# Mutating an antibody Fv against a HicA family toxin

The target was a type II toxin-antitoxin system HicA family toxin from Anaerolinea sp.: MGRLTGFSGREVRRVAVETGWEHLRTTGDHFHYGKVGNPLNLSIPDHRSIAPGTLRQIIKTMGLTPDEFLRLAKK

The starting Fv, numbered sequentially along each chain: VH: QVQLKQSGPGLVQPGGSLSITCTVSGFSLTSYDMHWVRQSPGKGLEWLGVIWIGGSTLYNTPFTSRLSINKDNSKSQVFFKMNSLQSNDTAIYYCARAGPYYSTYIAYWGQGTLVTVSA VL: DIQMTQSPVILSVSPGERVSFSCRASQSVDFVLHWYQQRTNGSPRLLIKYASILMSGIPSRFSGSGSGTDFTLSINSVESEDIADYYCQQTYSSRSTFGAGTKLELK

Structure prediction before any mutation:
């Protein structure tokens, strides 16, 4: 729904590192992360606003529910 | 328990070579990248290079012509060699293990090897 | 290369005081910035990764903040065991760099 609007790439990257993802490299406008025990890598764009569909996929790859992500992102 | 043990101190004459062996335990060199960092009174901590899990290397630009890092996974040893030392290369040299998986910060440090280059 | 500038060179404080360490990058490193403590005759120890994530076993009086180019390490109530040199490191670039360090001493 509309609850996943208005998040910047930096806010999403902060949640990633706080939940155990490790920075691998940054290429162009994308930050790449990996996590022990997860076969997938994250690719998070360096955008001021992440499209909600893209954010939904990133949250899923992190192993979070939207509610868990929203709680972690609010601090 | 993770341990990084470095071979002992060295006295090197100007123009000479430095070799340090870092023997690791509590983890596999096939699972973690290994870094080398030195520390001098004038410059503090200075990153020298990395040997990645697969064995390829990247050296800090000033050292590319005189630094060689190798490893033997089966012996749990990392080898550091630097040539053409001068007095400003006097420092404590550390081997260092990266964080888990692909991370590049340094989670564990060896005890350091003091290397003195005589004037 | 990305230059890391730490200030001040020396911090002199009394026990129980709050202290802050500054680290500034010559270009953005996002928050891919780490803090290390080194006591006399010891090897460095990782305190904080990614600007603000406290490592396991590090006392909660330590904290970190910042992103982009300006970063701060803080100790909210200095103890005698905190006497050490403190270094920041960026790993945003594959050629990582350290700051020159800040020495913490007690008055």
């Amino acid at each position: 729904m509309g609850r996943l609007t208005g998040f910047s790439g930096r806010e999403v990257r902060r949640v990633a590192v706080e939940t155990g993802w490790e920075h691998l490299r940054t290429t162009g406008d994308h930050f790449h992360y990996g996590k022990v025990g997860n076969p997938l890598n994250l690719s998070i764009p360096d955008h001021r606003s992440i499209a909600p569909g893209t954010l939904r996929q990133i949250i899923k790859t992190m192993g979070l529910t939207p509610d868990e992500f929203l709680r972690l992102a609010k601090k | 328990q993770v341990q990084l043990k470095q071979s002992g101190p060295g006295l090197v004459q100007p123009g000479g070579s430095l070799s340090i062996t870092c023997t690791v335990s509590g983890f596999s060199l096939t699972s973690y990248d290994m870094h080398w960092v030195r520390q001098s009174p004038g410059k503090g901590l200075e990153w020298l290079g990395v040997i990645w899990i697969g064995g390829s290397t990247l050296y800090n630009t000033p050292f590319t012509s005189r630094l060689s890092i190798n490893k033997d996974n089966s012996k749990s040893q990392v080898f550091f060699k630097m040539n053409s030392l001068q007095s400003n290369d006097t420092a404590i040299y550390y081997c260092a293990r990266a964080g888990p998986y692909y991370s590049t910060y340094i989670a564990y440090w060896g005890q350091g090897t003091l290397v003195t280059v005589s004037a | 290369d990305i230059q890391m500038t730490q200030s001040p060179v020396i911090l002199s404080v009394s026990p129980g005081e709050r202290v802050s360490f500054s680290c500034r990058a010559s270009q953005s490193v996002d928050f891919v910035l780490h803090w290390y403590q080194q006591r006399t005759n010891g090897s460095p120890r990782l305190l904080i990764k990614y600007a603000s994530i406290l490592m396991s076993g590090i006392p909660s009086r330590f904290s970190g903040s910042g992103s982009g180019t300006d970063f701060t390490l803080s100790i909210n109530s200095v103890e005698s065991e905190d006497i050490a040199d403190y270094y920041c490191q960026q790993t945003y670039s594959s050629r990582s760099t350290f700051g020159a360090g800040t020495k913490l001493e007690l008055k």

All structures and binding outcomes described here were predicted by computation, not measured.

## VH Y105L and VL Y50S

VH Y105, in CDR-H3, lay against target E22 and hydrogen-bonded to it. VL Y50, in CDR-L2, touched target V17, E22 and H23, with hydrogen bonds to E22 and the H23 backbone. When leucine and serine respectively replaced them, predicted binding was impaired, and the starting design remained the parent sequence.

The variant could not be placed reliably on the target. Leucine has no side-chain hydrogen-bond donor and serine is short, so E22 probably lost both partners.

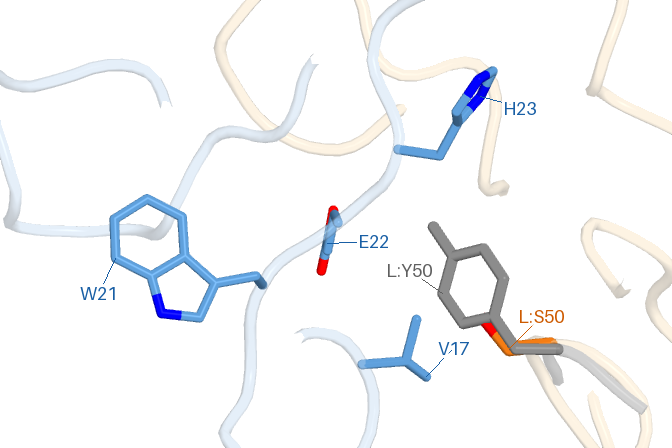
VL Y50S beside target V17, W21, E22 and H23, with the old side chain gray, the new one orange and target residues blue. Dashes in these pictures mark polar contacts in a single prediction; the discussion ignores those that don't recur across predictions.

## VL D30Y and VL Y50Q

VL D30, in CDR-L1, formed salt bridges with target R10 and R13 and touched target F31. It became tyrosine, while VL Y50 became glutamine. The pair was predicted to be unfavorable for binding and was dropped.

No dependable binding geometry emerged. Losing the charge facing two arginines, the ring covering target V17, or both could have been responsible.

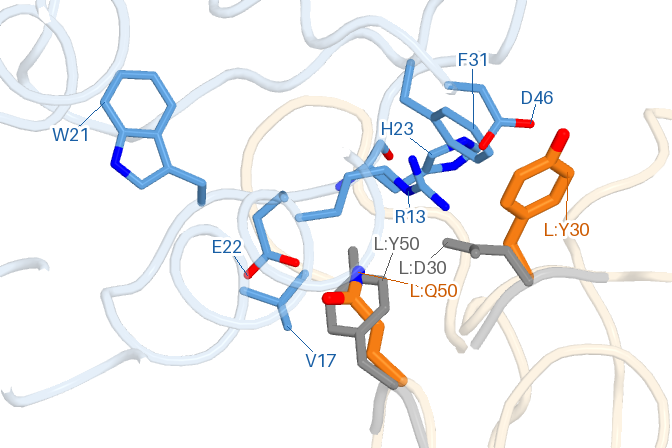
VL D30Y and Y50Q, overlaid on the parent pose, with target R13, V17, E22, H23 and F31.

## VL F31M and VL Y50R

VL F31, in CDR-L1, rested on the target helix at R10, R13, R14 and V17. It became methionine, and VL Y50 became arginine. The predicted outcome was a loss of affinity, leaving the parent sequence unchanged.

The variant's position was uncertain. Two flexible side chains may have fitted this surface less well than two flat rings, even though arginine could in principle pair with target E22.

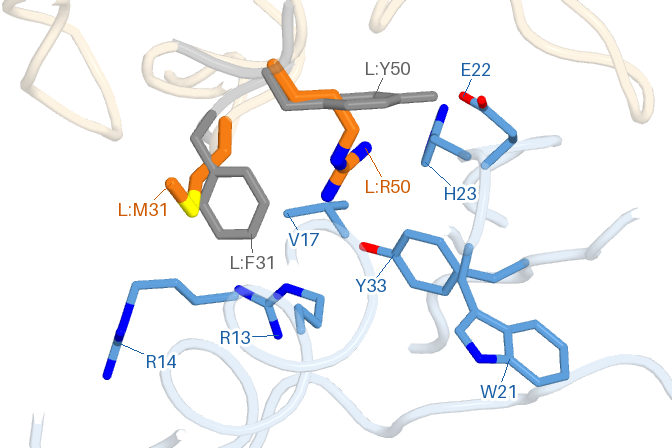
VL F31M and Y50R, overlaid on the parent pose, with target R13, R14, V17, E22 and H23.

## VH G99T and VH Y105K

In CDR-H3, VH G99 had no consistent target contact, while VH Y105 hydrogen-bonded to target E22. With threonine and lysine in their places, predicted binding improved greatly, and this variant became the parent sequence.

VH K105 formed a salt bridge with E22, which VH T99 only grazed. The gain came despite VH S103 losing contact with E22, and VL D30 and F31 with target R10. Charge pairing was the likeliest explanation, although threonine might also have helped by stiffening the loop.

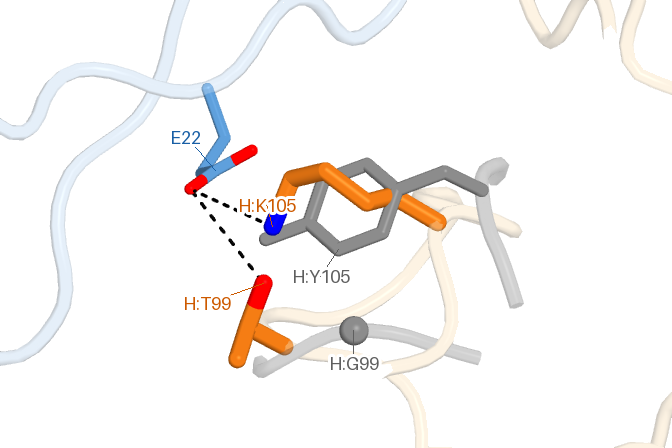
VH G99T and Y105K beside target E22.

## VH P100T and VL Y50H

VH P100, in CDR-H3, lay against target V36. It became threonine, and VL Y50, still bonded to target E22 and H23, became histidine. This combination was predicted to be highly unfavorable and was discarded.

No convincing complex was obtained. Histidine probably lacked tyrosine's reach, and removing proline may have loosened the loop.

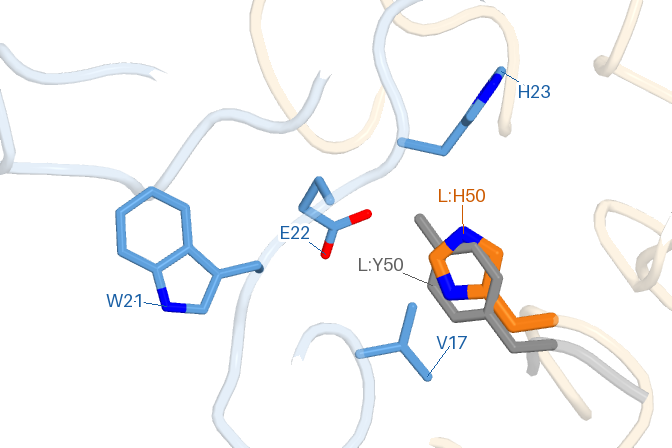
VL Y50H with target V17, W21, E22 and H23.

## VH K105H and VL Y50Q

Histidine replaced VH K105, the salt-bridge partner of target E22, and glutamine replaced its hydrogen-bond partner, VL Y50. The prediction was a large loss of affinity, so the parent sequence stayed.

VH H105 scarcely reached E22. VL Q50 touched target V17 and E22 and hydrogen-bonded to the backbone of W21 and H23, while VH Y102 gained contacts with E22, L24 and G34. These additions apparently could not make up for E22 losing both polar interactions.

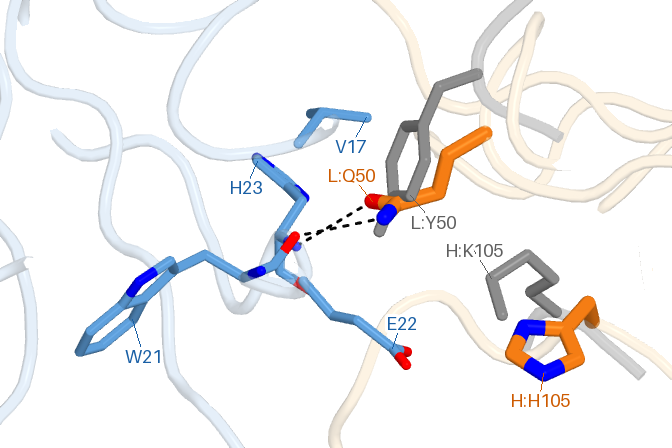
VH K105H and VL Y50Q with target V17, W21, E22 and H23.

## VL F31Y and VL Y92W

VL F31 covered target R13, R14 and V17, and VL Y92, in CDR-L3, touched target T26. When they were enlarged to tyrosine and tryptophan, predicted binding was severely impaired, and neither mutation was kept.

The model gave no trustworthy arrangement, so contacts could not explain the loss. Both residues remained aromatic, which suggested that at least one site was sensitive to size or polarity.

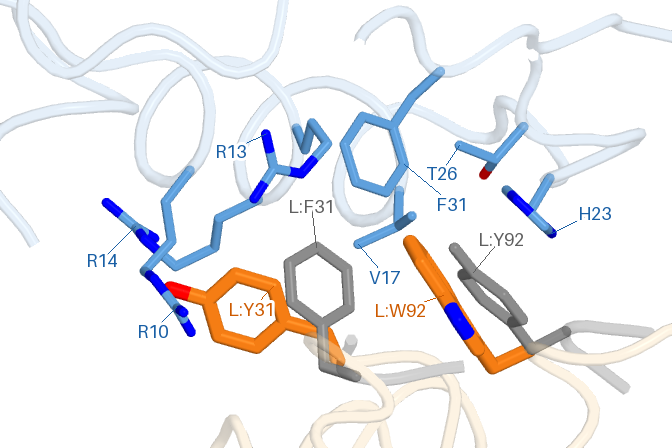
VL F31Y and Y92W with target R13, R14, V17, T26 and F31.

## VL F31E and VL S52L

Glutamate replaced VL F31 on the target helix, and leucine replaced VL S52, a CDR-L2 residue that only brushed target R14. The mutations were strongly unfavorable for predicted binding and were set aside.

The binding mode was unresolved. Although an acid might seem suited to nearby arginines, glutamate would cover their aliphatic stems and target V17 poorly. The bulkier leucine may also have interfered.

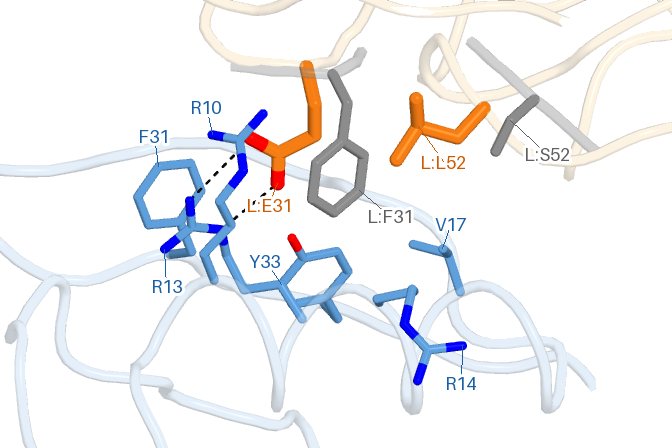
VL F31E and S52L with target R10, R13, R14 and V17.

## VL D30G and VL V32H

VL D30, which paired with target R13 and touched target F31, became glycine. VL V32, which sat against target H23, became histidine. A large drop in affinity was predicted, and the parent sequence was retained.

This variant also lacked a reliable placement. Glycine necessarily gave up the salt bridge, and histidine may have crowded a space suited to valine.

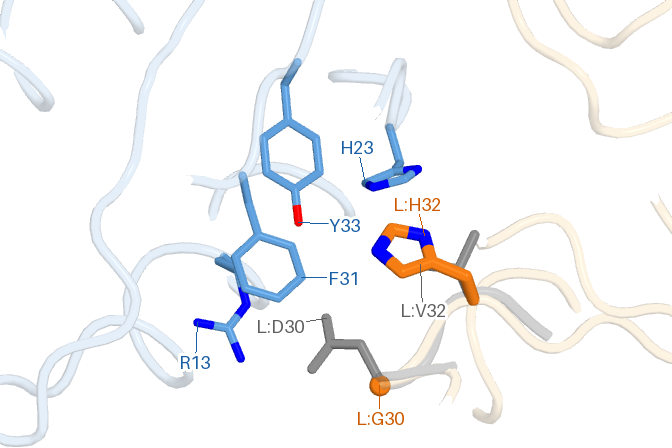
VL D30G and V32H, overlaid on the parent pose, with target R13, H23, F31 and Y33.

## VL Y50E and VL I53P

In CDR-L2, VL Y50 spanned target V17, E22 and H23, and VL I53 lay on V17 and E18. Introducing glutamate and proline, respectively, sharply impaired predicted binding, and the variant was rejected.

VL E50 touched V17 and E18, bringing two negative charges together, and the tyrosine's hydrogen bonds were gone. VL P53 only skimmed target R14. VL F31 regained target R10, but VL Y92 left T26. Repulsion and lost packing probably both contributed.

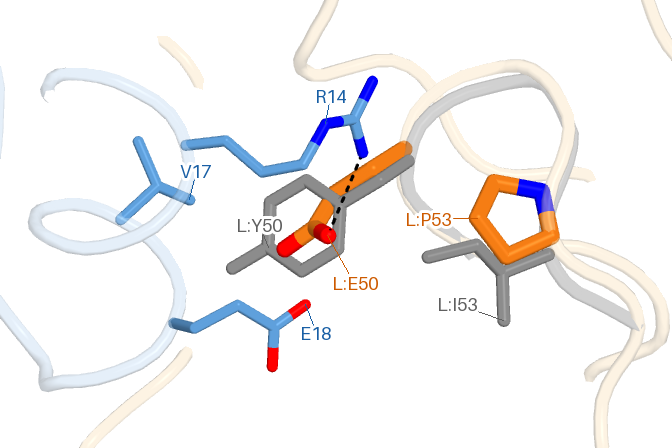
VL Y50E and I53P with target R14, V17 and E18, the parent overlaid on the new pose.

## VH Y102W and VL D30Y

VH Y102, in CDR-H3, made slight contact with target L24 and became tryptophan. VL D30, the partner of target R13, became tyrosine. The pair was predicted to be very unfavorable and was not carried forward.

VH W102 made only glancing contact with target E22 and H23. VL Y30 still touched target F31 and hydrogen-bonded to D46, and VL Y50 gained a backbone hydrogen bond with R14. These neutral bonds may have been poor substitutes for the R13 salt bridge.

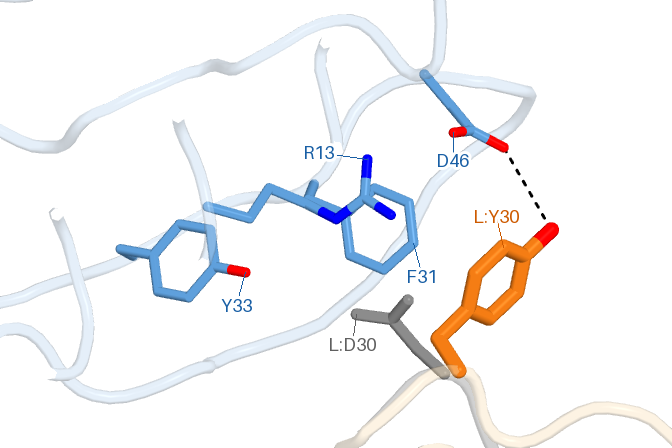
VL D30Y with target R13, F31, Y33 and D46.

## VH K105Y and VL I53K

VH K105, paired with target E22, reverted to tyrosine, while VL I53, on target V17 and E18, became lysine. The predicted result was lower affinity, so the parent sequence stood.

VH Y105 again lay against E22 and hydrogen-bonded to it. VL K53 hardly touched V17 or E18 and formed no salt bridge. VL D30 and F31 recovered target R10, and VL Y50 gained a backbone hydrogen bond with R14. The loss was consistent with E22 preferring a positive partner, though reduced packing at VL 53 could also explain it.

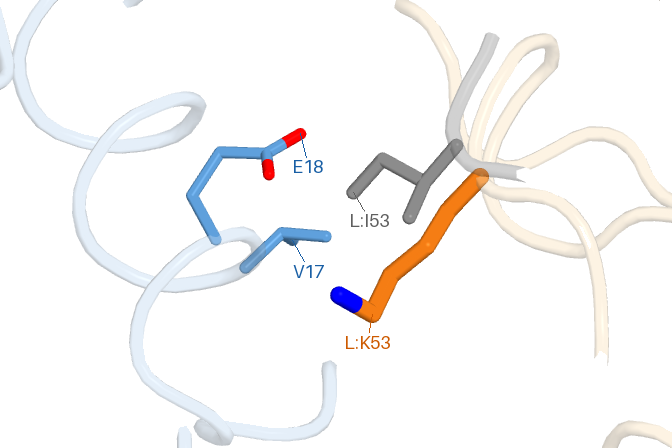
VL I53K with target V17 and E18.

## VH K105I and VL Y50N

VH K105 and VL Y50 both made polar contacts with target E22. When they became isoleucine and asparagine, predicted binding deteriorated greatly, and both mutations were dropped.

No well-defined complex was predicted. Isoleucine cannot pair with a carboxylate, and asparagine was probably too short to stand in for tyrosine.

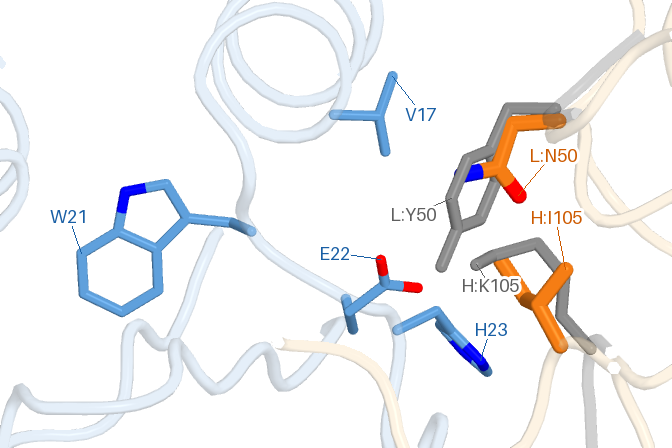
VH K105I and VL Y50N, overlaid on the parent pose, with target V17, W21, E22 and H23.

## VH W52R and VH K105R

VH W52, in CDR-H2, had no persistent target contact, while VH K105 paired with target E22. Changing both to arginine was favorable for predicted binding, and this variant became the parent sequence.

VH R105 kept the salt bridge, VH R52 still made no regular contact, and VH Y102 settled against target L24, G34 and K35. Arginine's broad guanidinium group may have held E22 in a way that seated CDR-H3 better, but an indirect effect of W52R could not be excluded.

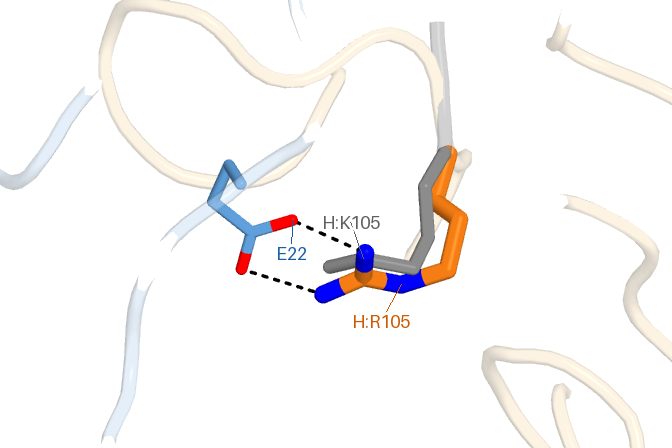
VH K105R beside target E22.

## VL F31H and VL Y50F

VL F31, on target R13, R14 and V17, became histidine. VL Y50 became phenylalanine, removing the hydroxyl from a residue bonded to target E22 and H23. The prediction was a steep fall in affinity, and the parent sequence was kept.

The Fv adopted a different pose, with VL H31 on target R10 and VL F50 on R14, V17 and E18. The hydroxyl may have helped fix the original orientation, although F31H could also have caused the shift.

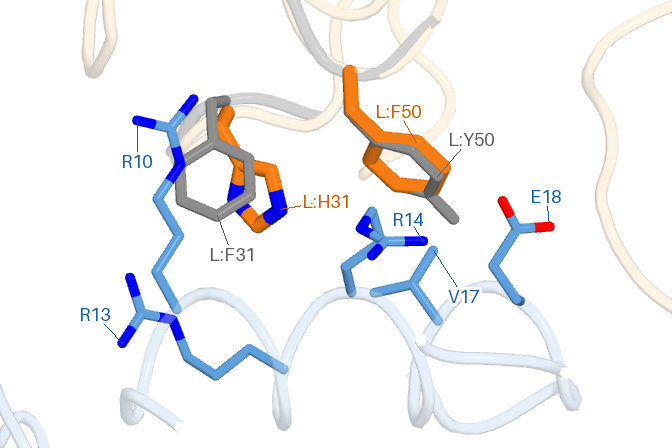
VL F31H and Y50F with target R10, R13, R14, V17 and E18, the parent overlaid on the new pose.

## The final design

The best design carried VH W52R, G99T and Y105R. Its interface was modelled with confidence, and its predicted binding was far better than that of the starting Fv.

Final sequence: VH: QVQLKQSGPGLVQPGGSLSITCTVSGFSLTSYDMHWVRQSPGKGLEWLGVIRIGGSTLYNTPFTSRLSINKDNSKSQVFFKMNSLQSNDTAIYYCARATPYYSTRIAYWGQGTLVTVSA VL: DIQMTQSPVILSVSPGERVSFSCRASQSVDFVLHWYQQRTNGSPRLLIKYASILMSGIPSRFSGSGSGTDFTLSINSVESEDIADYYCQQTYSSRSTFGAGTKLELK

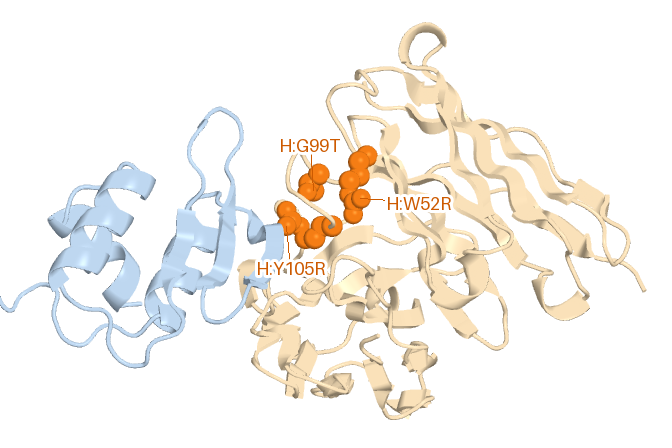
The final complex, with the target pale blue, the Fv pale orange and the mutated side chains as orange spheres.

## What the predictions favor

Mutations were always made in pairs, so preferences at single positions remain inferences. The predictions favored a long, positive side chain at VH 105, arginine or lysine, to pair with target E22. They also favored tyrosine at VL 50, which combined packing on V17 with hydrogen bonds to E22 and the H23 backbone. Every variant that replaced it fared worse.

Along the target helix, the preferred residues were aspartate at VL 30 opposite R13, phenylalanine at VL 31 over R13, R14 and V17, and isoleucine at VL 53 against V17 and E18. VL S67 added a hydrogen bond to R10. On the strands and adjoining loop, VL V32 met target H23, VL Y92 met T26, VH Y102 covered E22, L24, G34 and K35, and VH P100 met V36.

The predictions argued against leaving target E22 without polar partners, placing an acid near E18, or giving up the R13 salt bridge. They also discouraged exchanging VL F31 or Y50, even for closely related aromatic residues.